Client: The target is a carrier domain-containing protein from Cytophagales.

Target sequence: MITHKTNSLRQNIAQLIQQQKGIRTSRILTQSFEQLGFDLVDLIDIILAVEHKFEVTIPDEVPLNSVDDFVSFIKGEGAAAPLAVH

Starting binder sequence: MKRRSSFSLSLDIEIGKDFIRIRVRFRTRDGTRIEFEAEFSKKSSKAEALRFLKKIFYPARRYAGEPFFKELFIIFRRILRAYEDFRRRISR

Predicted starting complex, target first:
């Protein structure tokens, strides 16, 4: 049986960021990446780790200021209806 | 009215059998040319690659405008992705 909770994605991403940067997940879940002190290189490292783990490609124009922005992007990819081609 | 001088940013990636070499060149608005180069092998770590990017980023900040930072972001993503692809290839 597979049980999914809405918060499990958010926590999985926070744990990934903790593994990459050594910051406690409680801070990651409550503060923006700017508040956490991430520079551009730190953000790029995190983006690529998320892309790899979740097998997605995040476009350059997507704003990623917090864990919730990652959650919103991935939920849009994973929960989205079939591709609409135009 | 005089226009501002342009800046430019270029990326060269050379992939060999046992190495990846990355060269980043940019010209500042005052015309100074700045070049960064690094070579990584199977003995290199991801931390070394990240330090290389930070070595470029911090001096580049003083020449920053919004278009420059967007270009740097795109190039840095390309560099780190190429490095990780190289690492996966040589670990097989």
């Amino acid at each position: 049986m597979i049980t999914h909770k809405t918060n499990s994605l958010r926590q999985n991403i926070a744990q990934l960021i903790q593994q990459q940067k050594g910051i406690r997940t409680s801070r990651i879940l409550t503060q923006s990446f700017e508040q956490l002190g991430f520079d551009l290189v730190d953000l790029i490292d995190i983006i690529l780790a998320v892309e790899h783990k979740f097998e997605v490609t995040i476009p350059d124009e997507v704003p990623l200021n917090s864990v919730d922005d990652f959650v919103s992007f991935i939920k849009g990819e994973g929960a989205a209806a079939p591709l609409a081609v135009h | 009215m005089k226009r501002r001088s342009s800046f430019s940013l270029s990326l060269d990636i050379e992939i060999g059998k046992d190495f990846i070499r990355i060269r980043v060149r940019f010209r500042t608005r005052d015309g100074t040319r700045i070049e960064f180069e690094a070579e990584f092998s199977k003995k290199s770590s991801k931390a070394e690659a990240l330090r290389f990017l930070k070595k470029i980023f911090y001096p580049a900040r003083r020449y920053a405008g919004e278009p420059f930072f967007k270009e740097l972001f795109i190039i840095f993503r390309r560099i780190l992705r190429a490095y990780e692809d190289f690492r996966r290839r040589i670990s097989r």

Consultant: Every structure and outcome here is a computer prediction of binding, not a measurement.

Client: The first step changes the binder's Thr32 to Lys and Phe57 to Gly. What happens?

Consultant: Predicted affinity is far lower, so the starting design remains our template, the best design so far. Thr32, on a strand, has no steady contact with the target, whereas Phe57, on the first helix, rests against the target's Asp39 and Leu40. Losing that ring is the likelier cause, although the variant has no reliable binding pose to inspect.

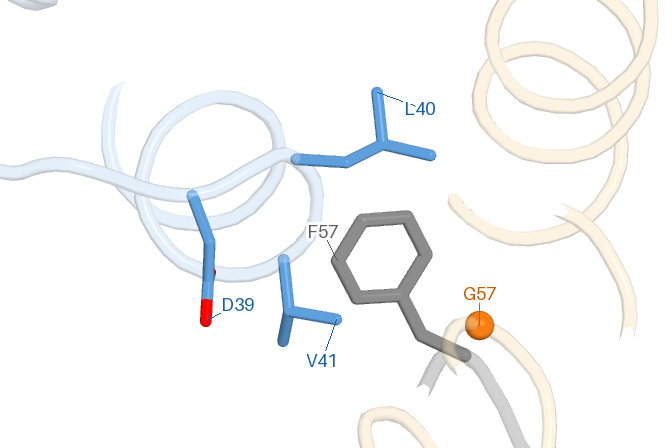
Phe57 to Gly, overlaid on the template's pose near Asp39, Leu40 and Val41, with the old side chain gray, the new residue orange and target residues blue. Here and below, any dashes link polar atoms that lie close in one sampled model; the discussion ignores those that don't recur across predictions.

Client: What about Lys54 to His with Arg77 to Gly?

Consultant: That ranks far lower. In the template, Lys54 on the first helix forms salt bridges with the target's Asp39 and Asp42. Arg77, on the second helix, pairs with the target's Glu51 and Asp60, lies against Ile44 and hydrogen-bonds to the Ile58 backbone. Histidine is mostly neutral and glycine has no side chain, so both acidic patches probably lose a partner.

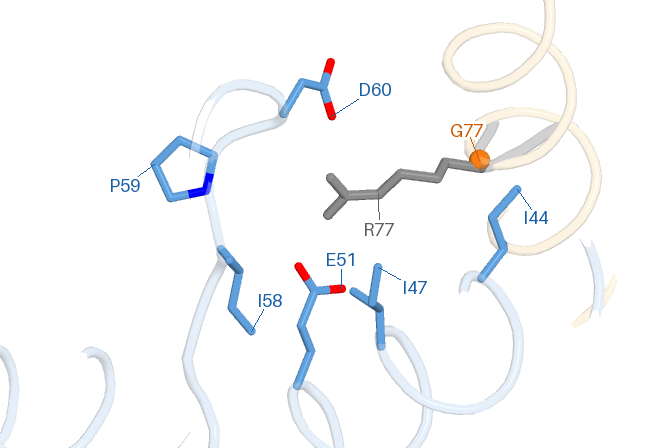
Arg77 to Gly, overlaid on the template's pose near the target's Ile44, Glu51, Ile58 and Asp60.

Client: And Lys46 to Tyr with Arg77 to Trp?

Consultant: Predicted affinity decreases sharply, and no dependable pose emerges. Lys46, on the first helix, normally makes a salt bridge with the target's Asp45. Both replacements put a bulky, neutral ring where a flexible positive side chain meets acid, so either could be responsible.

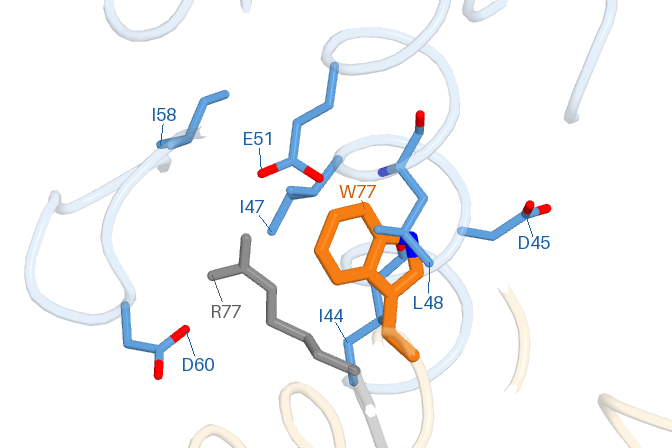
Arg77 to Trp, overlaid on the template's pose near the target's Ile44, Glu51 and Asp60.

Client: How do Leu50 to Trp and Leu53 to Phe fare?

Consultant: They are expected to hurt badly. Both leucines sit on the first helix and touch the target's Val41, with Leu50 also reaching Asp45. The replacements are still hydrophobic but larger, so crowding is a reasonable guess, though there is no trustworthy pose to confirm it.

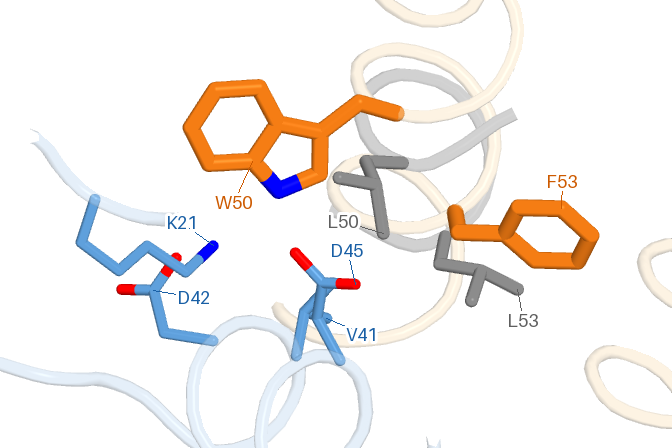
Leu50 to Trp and Leu53 to Phe, overlaid on the template's pose near the target's Val41 and Asp45.

Client: Suppose we change Lys54 to Glu and Leu72 to Thr.

Consultant: The variant ranks far below the template. Glutamate would bring negative charge to the target's Asp39 and Asp42, presumably turning attraction into repulsion. Leu72, on the second helix, only grazes the target's Leu40, but threonine is less suited to a helix and may add to the damage.

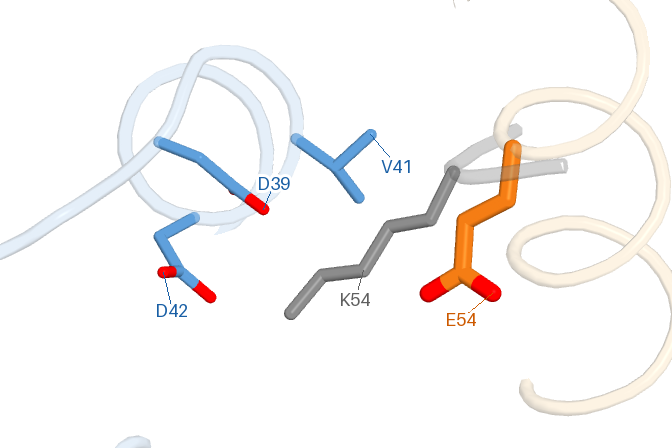
Lys54 to Glu, with the target's Asp39, Val41 and Asp42.

Client: What comes of Lys54 to Phe with Glu84 to Ala?

Consultant: Predicted affinity is again much lower. Glu84, on the second helix, lies near the target's Asp45, so alanine ought to relieve a repulsion. Any such benefit is hidden, perhaps because phenylalanine cannot replace the salt bridges of Lys54, even if it can keep that lysine's contact with the target's Val41.

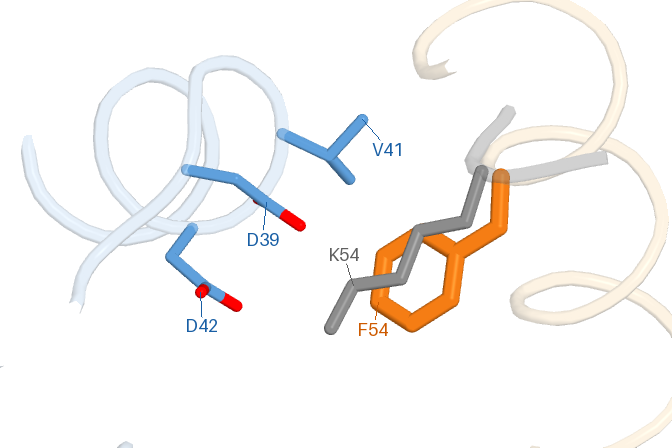
Lys54 to Phe, overlaid on the template's pose near the target's Asp39, Val41 and Asp42.

Client: And Lys54 to Arg with Lys70 to Phe?

Consultant: Predicted affinity increases, and this becomes the template. Arg54 preserves the links to the target's Asp39, Asp42 and Val41, though it approaches the positive Lys21. On the binder's second helix, Lys70 has no lasting contact, but Phe70 settles against the target's Asp60, and the binder's Phe76 now reaches the target's Leu40. Keeping the charge while adding contact surface seems useful, but neither change can take sole credit.

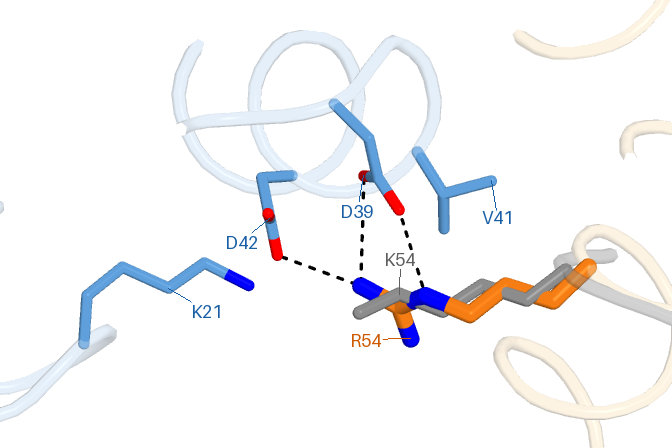
Lys54 to Arg, with the target's Lys21, Asp39, Val41 and Asp42.

Client: On that template, how about Lys46 to Asn and Arg81 to Leu?

Consultant: The pair ranks much lower and cannot be placed reliably on the target. It removes the salt bridge from Lys46 to the target's Asp45, and the one from Arg81, on the second helix, to the target's Glu51. Lost charge pairing may explain this, but I cannot say which site matters more.

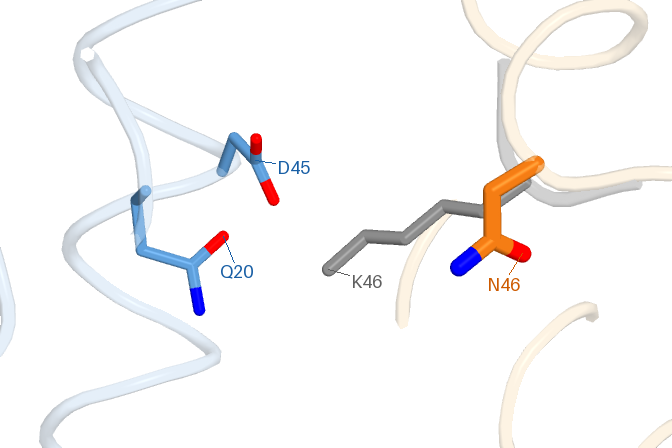
Lys46 to Asn, overlaid on the template's pose near the target's Gln20 and Asp45.

Client: What do Phe57 to Trp and Phe73 to Leu do?

Consultant: They lower predicted affinity, so the template stays. Trp57 keeps the old contacts and adds the target's Val41, while the binder's Phe69 picks up Leu40. However, Phe73 on the second helix spans the target's Leu40, Ile44, Ile47 and Asp60, and Leu73 loses Ile47 and Asp60. The smaller side chain appears to underfill this mostly hydrophobic patch, though tryptophan may contribute to the decline.

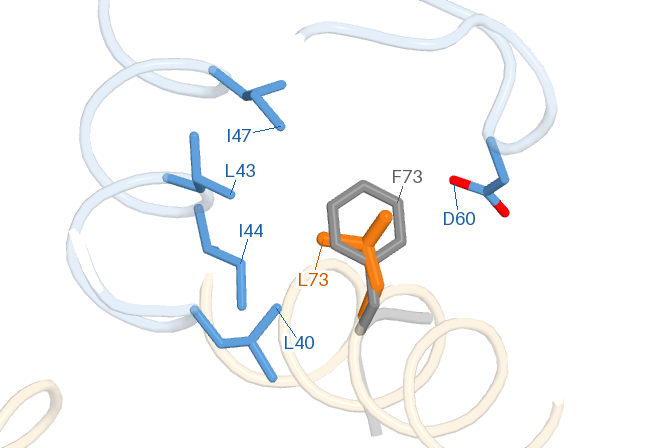
Phe73 to Leu, with the target's Leu40, Ile44, Ile47 and Asp60.

Client: How does the design respond to Arg77 to Lys and Arg92 to Gln?

Consultant: It ranks higher, and both changes carry forward. Lys77 retains the arginine's contacts, including the salt bridges and backbone hydrogen bond, and also touches the target's Leu48. Elsewhere, the binder's Arg81 gains contact with the target's Leu48, Arg88 with His52, and Lys46 hydrogen-bonds to Gln20. Position 92, at the binder's tail, has no steady contact either way, so I suspect the lysine matters more.

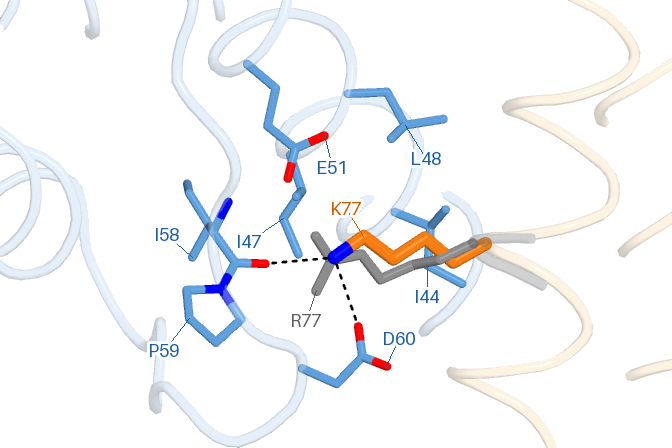
Arg77 to Lys, with the target's Ile44, Leu48, Glu51, Ile58 and Asp60.

Client: What about Lys55 to Glu with Glu84 to Leu?

Consultant: Predicted affinity falls a long way, and the contacts do not explain it well. Lys55, on the first helix, has no stable target partner. Leucine at 84 looks suited to the target's Leu48, which Glu84 touches, and removes a repulsion with Asp45. Perhaps the new negative charge at 55 suits this acidic target poorly, or Glu84 supports the binder's own fold.

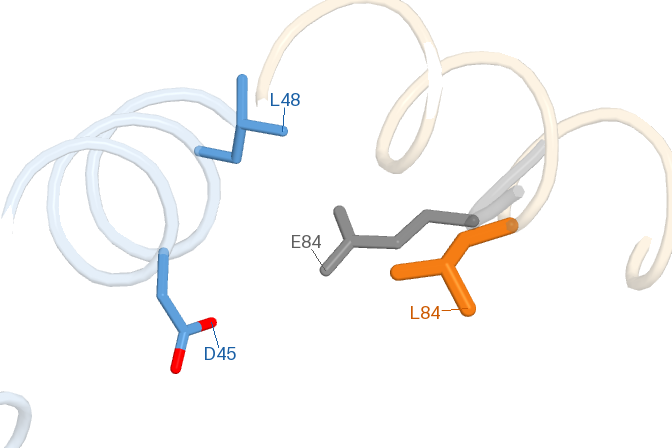
Glu84 to Leu, overlaid on the template's pose near the target's Asp45 and Leu48.

Client: And Arg54 to Lys with Phe73 to Arg?

Consultant: These are expected to hurt severely. Lysine at 54 already makes the salt bridges in the starting design, so suspicion falls on Arg73. It would push a charge among the target's Leu40, Ile44 and Ile47, a cost that nearby Asp60 may not offset.

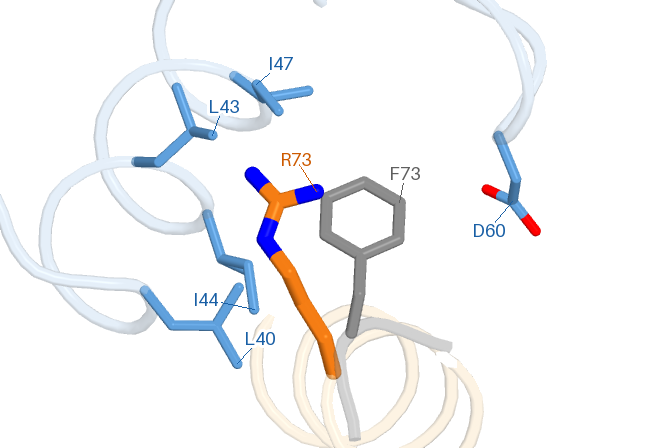
Phe73 to Arg, overlaid on the template's pose near the target's Leu40, Ile44, Ile47 and Asp60.

Client: Where do Lys46 to His and Ala47 to Glu leave us?

Consultant: With higher predicted affinity and a new template. His46 gives up the lysine's salt bridge to the target's Asp45 and its hydrogen bond to Gln20, and instead lies against Asp45 and hydrogen-bonds to it. Neighboring position 47 makes no steady contact before or after, so any effect there is probably indirect. A full positive charge seems dispensable at 46, although the tyrosine and asparagine variants suggest that not just any hydrogen-bond donor will do.

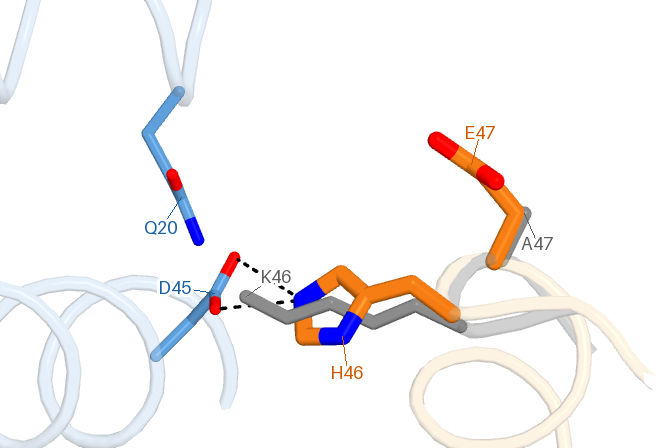
Lys46 to His and Ala47 to Glu, with the target's Gln20 and Asp45.

Client: What happens with Phe70 to Val and Phe73 to Tyr?

Consultant: The design ranks far lower, with no convincing pose. Valine may be too short to reach the target's Asp60 as Phe70 does. Tyrosine keeps the ring at 73 but adds a hydroxyl, which could be awkward among the target's Leu40, Ile44 and Ile47. Either or both might account for the drop.

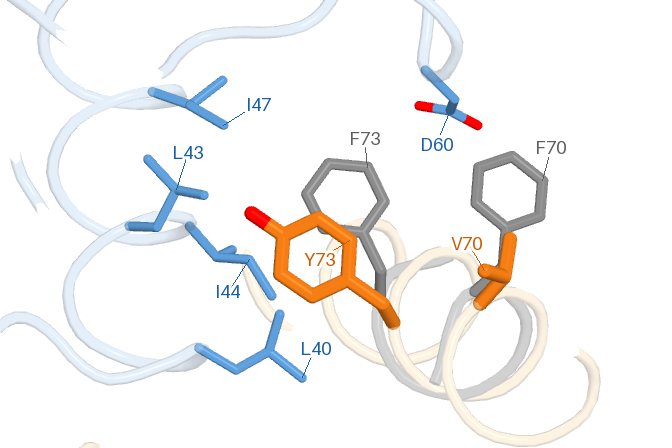
Phe73 to Tyr and Phe70 to Val, overlaid on the template's pose near the target's Leu40, Ile44, Ile47 and Asp60.

Client: And Phe73 to Leu with Lys77 to Ile?

Consultant: Predicted affinity decreases steeply. The earlier variant with Leu73 still holds a pose and this one does not, which points toward Ile77, though the backgrounds differ. Isoleucine could touch the target's Ile44 and Leu48, but its side chain cannot pair with Glu51 and Asp60 or hydrogen-bond to the Ile58 backbone.

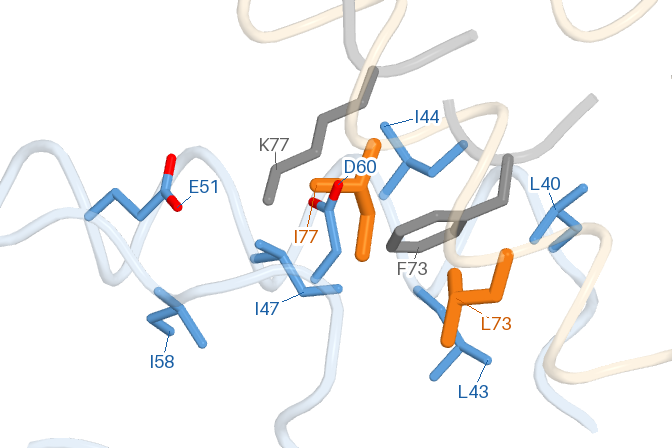
Lys77 to Ile and Phe73 to Leu, overlaid on the template's pose near the target's Ile44, Ile47, Glu51 and Asp60.

Client: How about Ile74 to Val with Phe76 to Leu?

Consultant: That is expected to help, and both second-helix changes are kept. Ile74 only brushes the target's Asp60, whereas Val74 sits against it, and the binder's Phe70 now also reaches the target's Glu61. Leu76 holds on to the target's Ile44 but gives up Leu40 and Val41. Smaller side chains may let the helix seat better, though the contacts alone do not settle why.

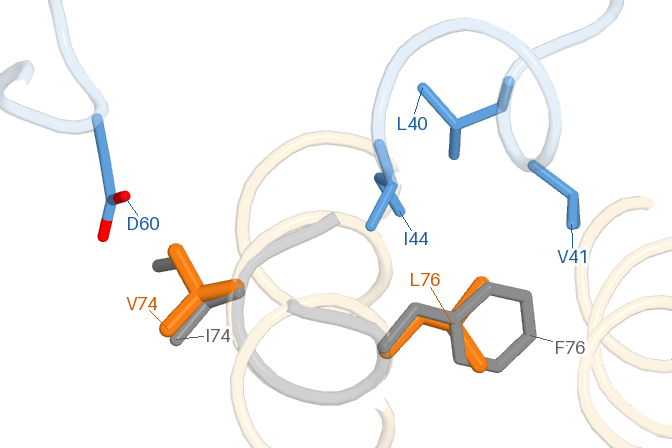
Phe76 to Leu and Ile74 to Val, with the target's Leu40, Val41, Ile44 and Asp60.

Client: Which design is best overall?

Consultant: This latest template, which ranks far above the start and has a confidently predicted interface. It carries His46, Glu47, Arg54, Phe70, Val74, Leu76, Lys77 and Gln92.

Final sequence: MKRRSSFSLSLDIEIGKDFIRIRVRFRTRDGTRIEFEAEFSKKSSHEEALRFLRKIFYPARRYAGEPFFFELFVILKRILRAYEDFRRRISQ

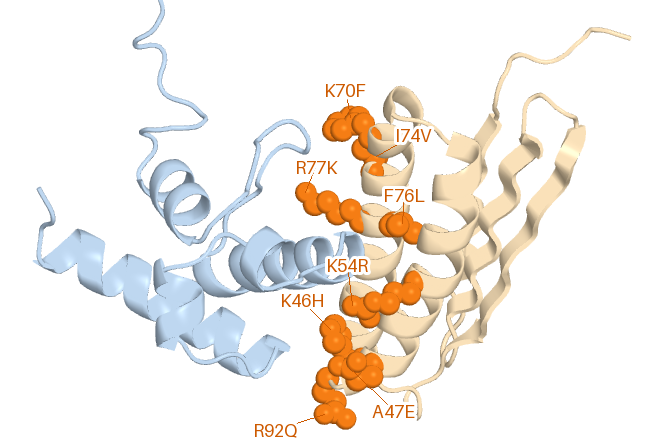
The final complex, with the target pale blue, the binder pale orange and side chains that differ from the start as orange spheres.

Client: So what does this target want from a binder?

Consultant: The predictions favor two helices that cover its hydrophobic patch and meet the surrounding acids with positive or hydrogen-bonding side chains. Since the changes come in pairs, single-position preferences are inferences.

For packing, they favor Phe73 over the target's Leu40, Ile44 and Ile47, Phe57 on Leu40, leucines at 50 and 53 on Val41, and leucines at 76 and 80 on Ile44. Phe70 and Val74 extend the interface across the target's Asp60.

For the acids, they favor a positive residue at 54, arginine in the best design, facing the target's Asp39 and Asp42. Lys77 serves Glu51 and Asp60, Arg81 also serves Glu51, and His46 and Tyr58 hydrogen-bond to Asp45 and Asp39 respectively.

They argue against removing the positive charge at 54 or 77, making 73 smaller or more polar, stripping the ring from 57, or enlarging 50 and 53 together. Nor do they support replacing Glu84 merely because it sits near a like charge.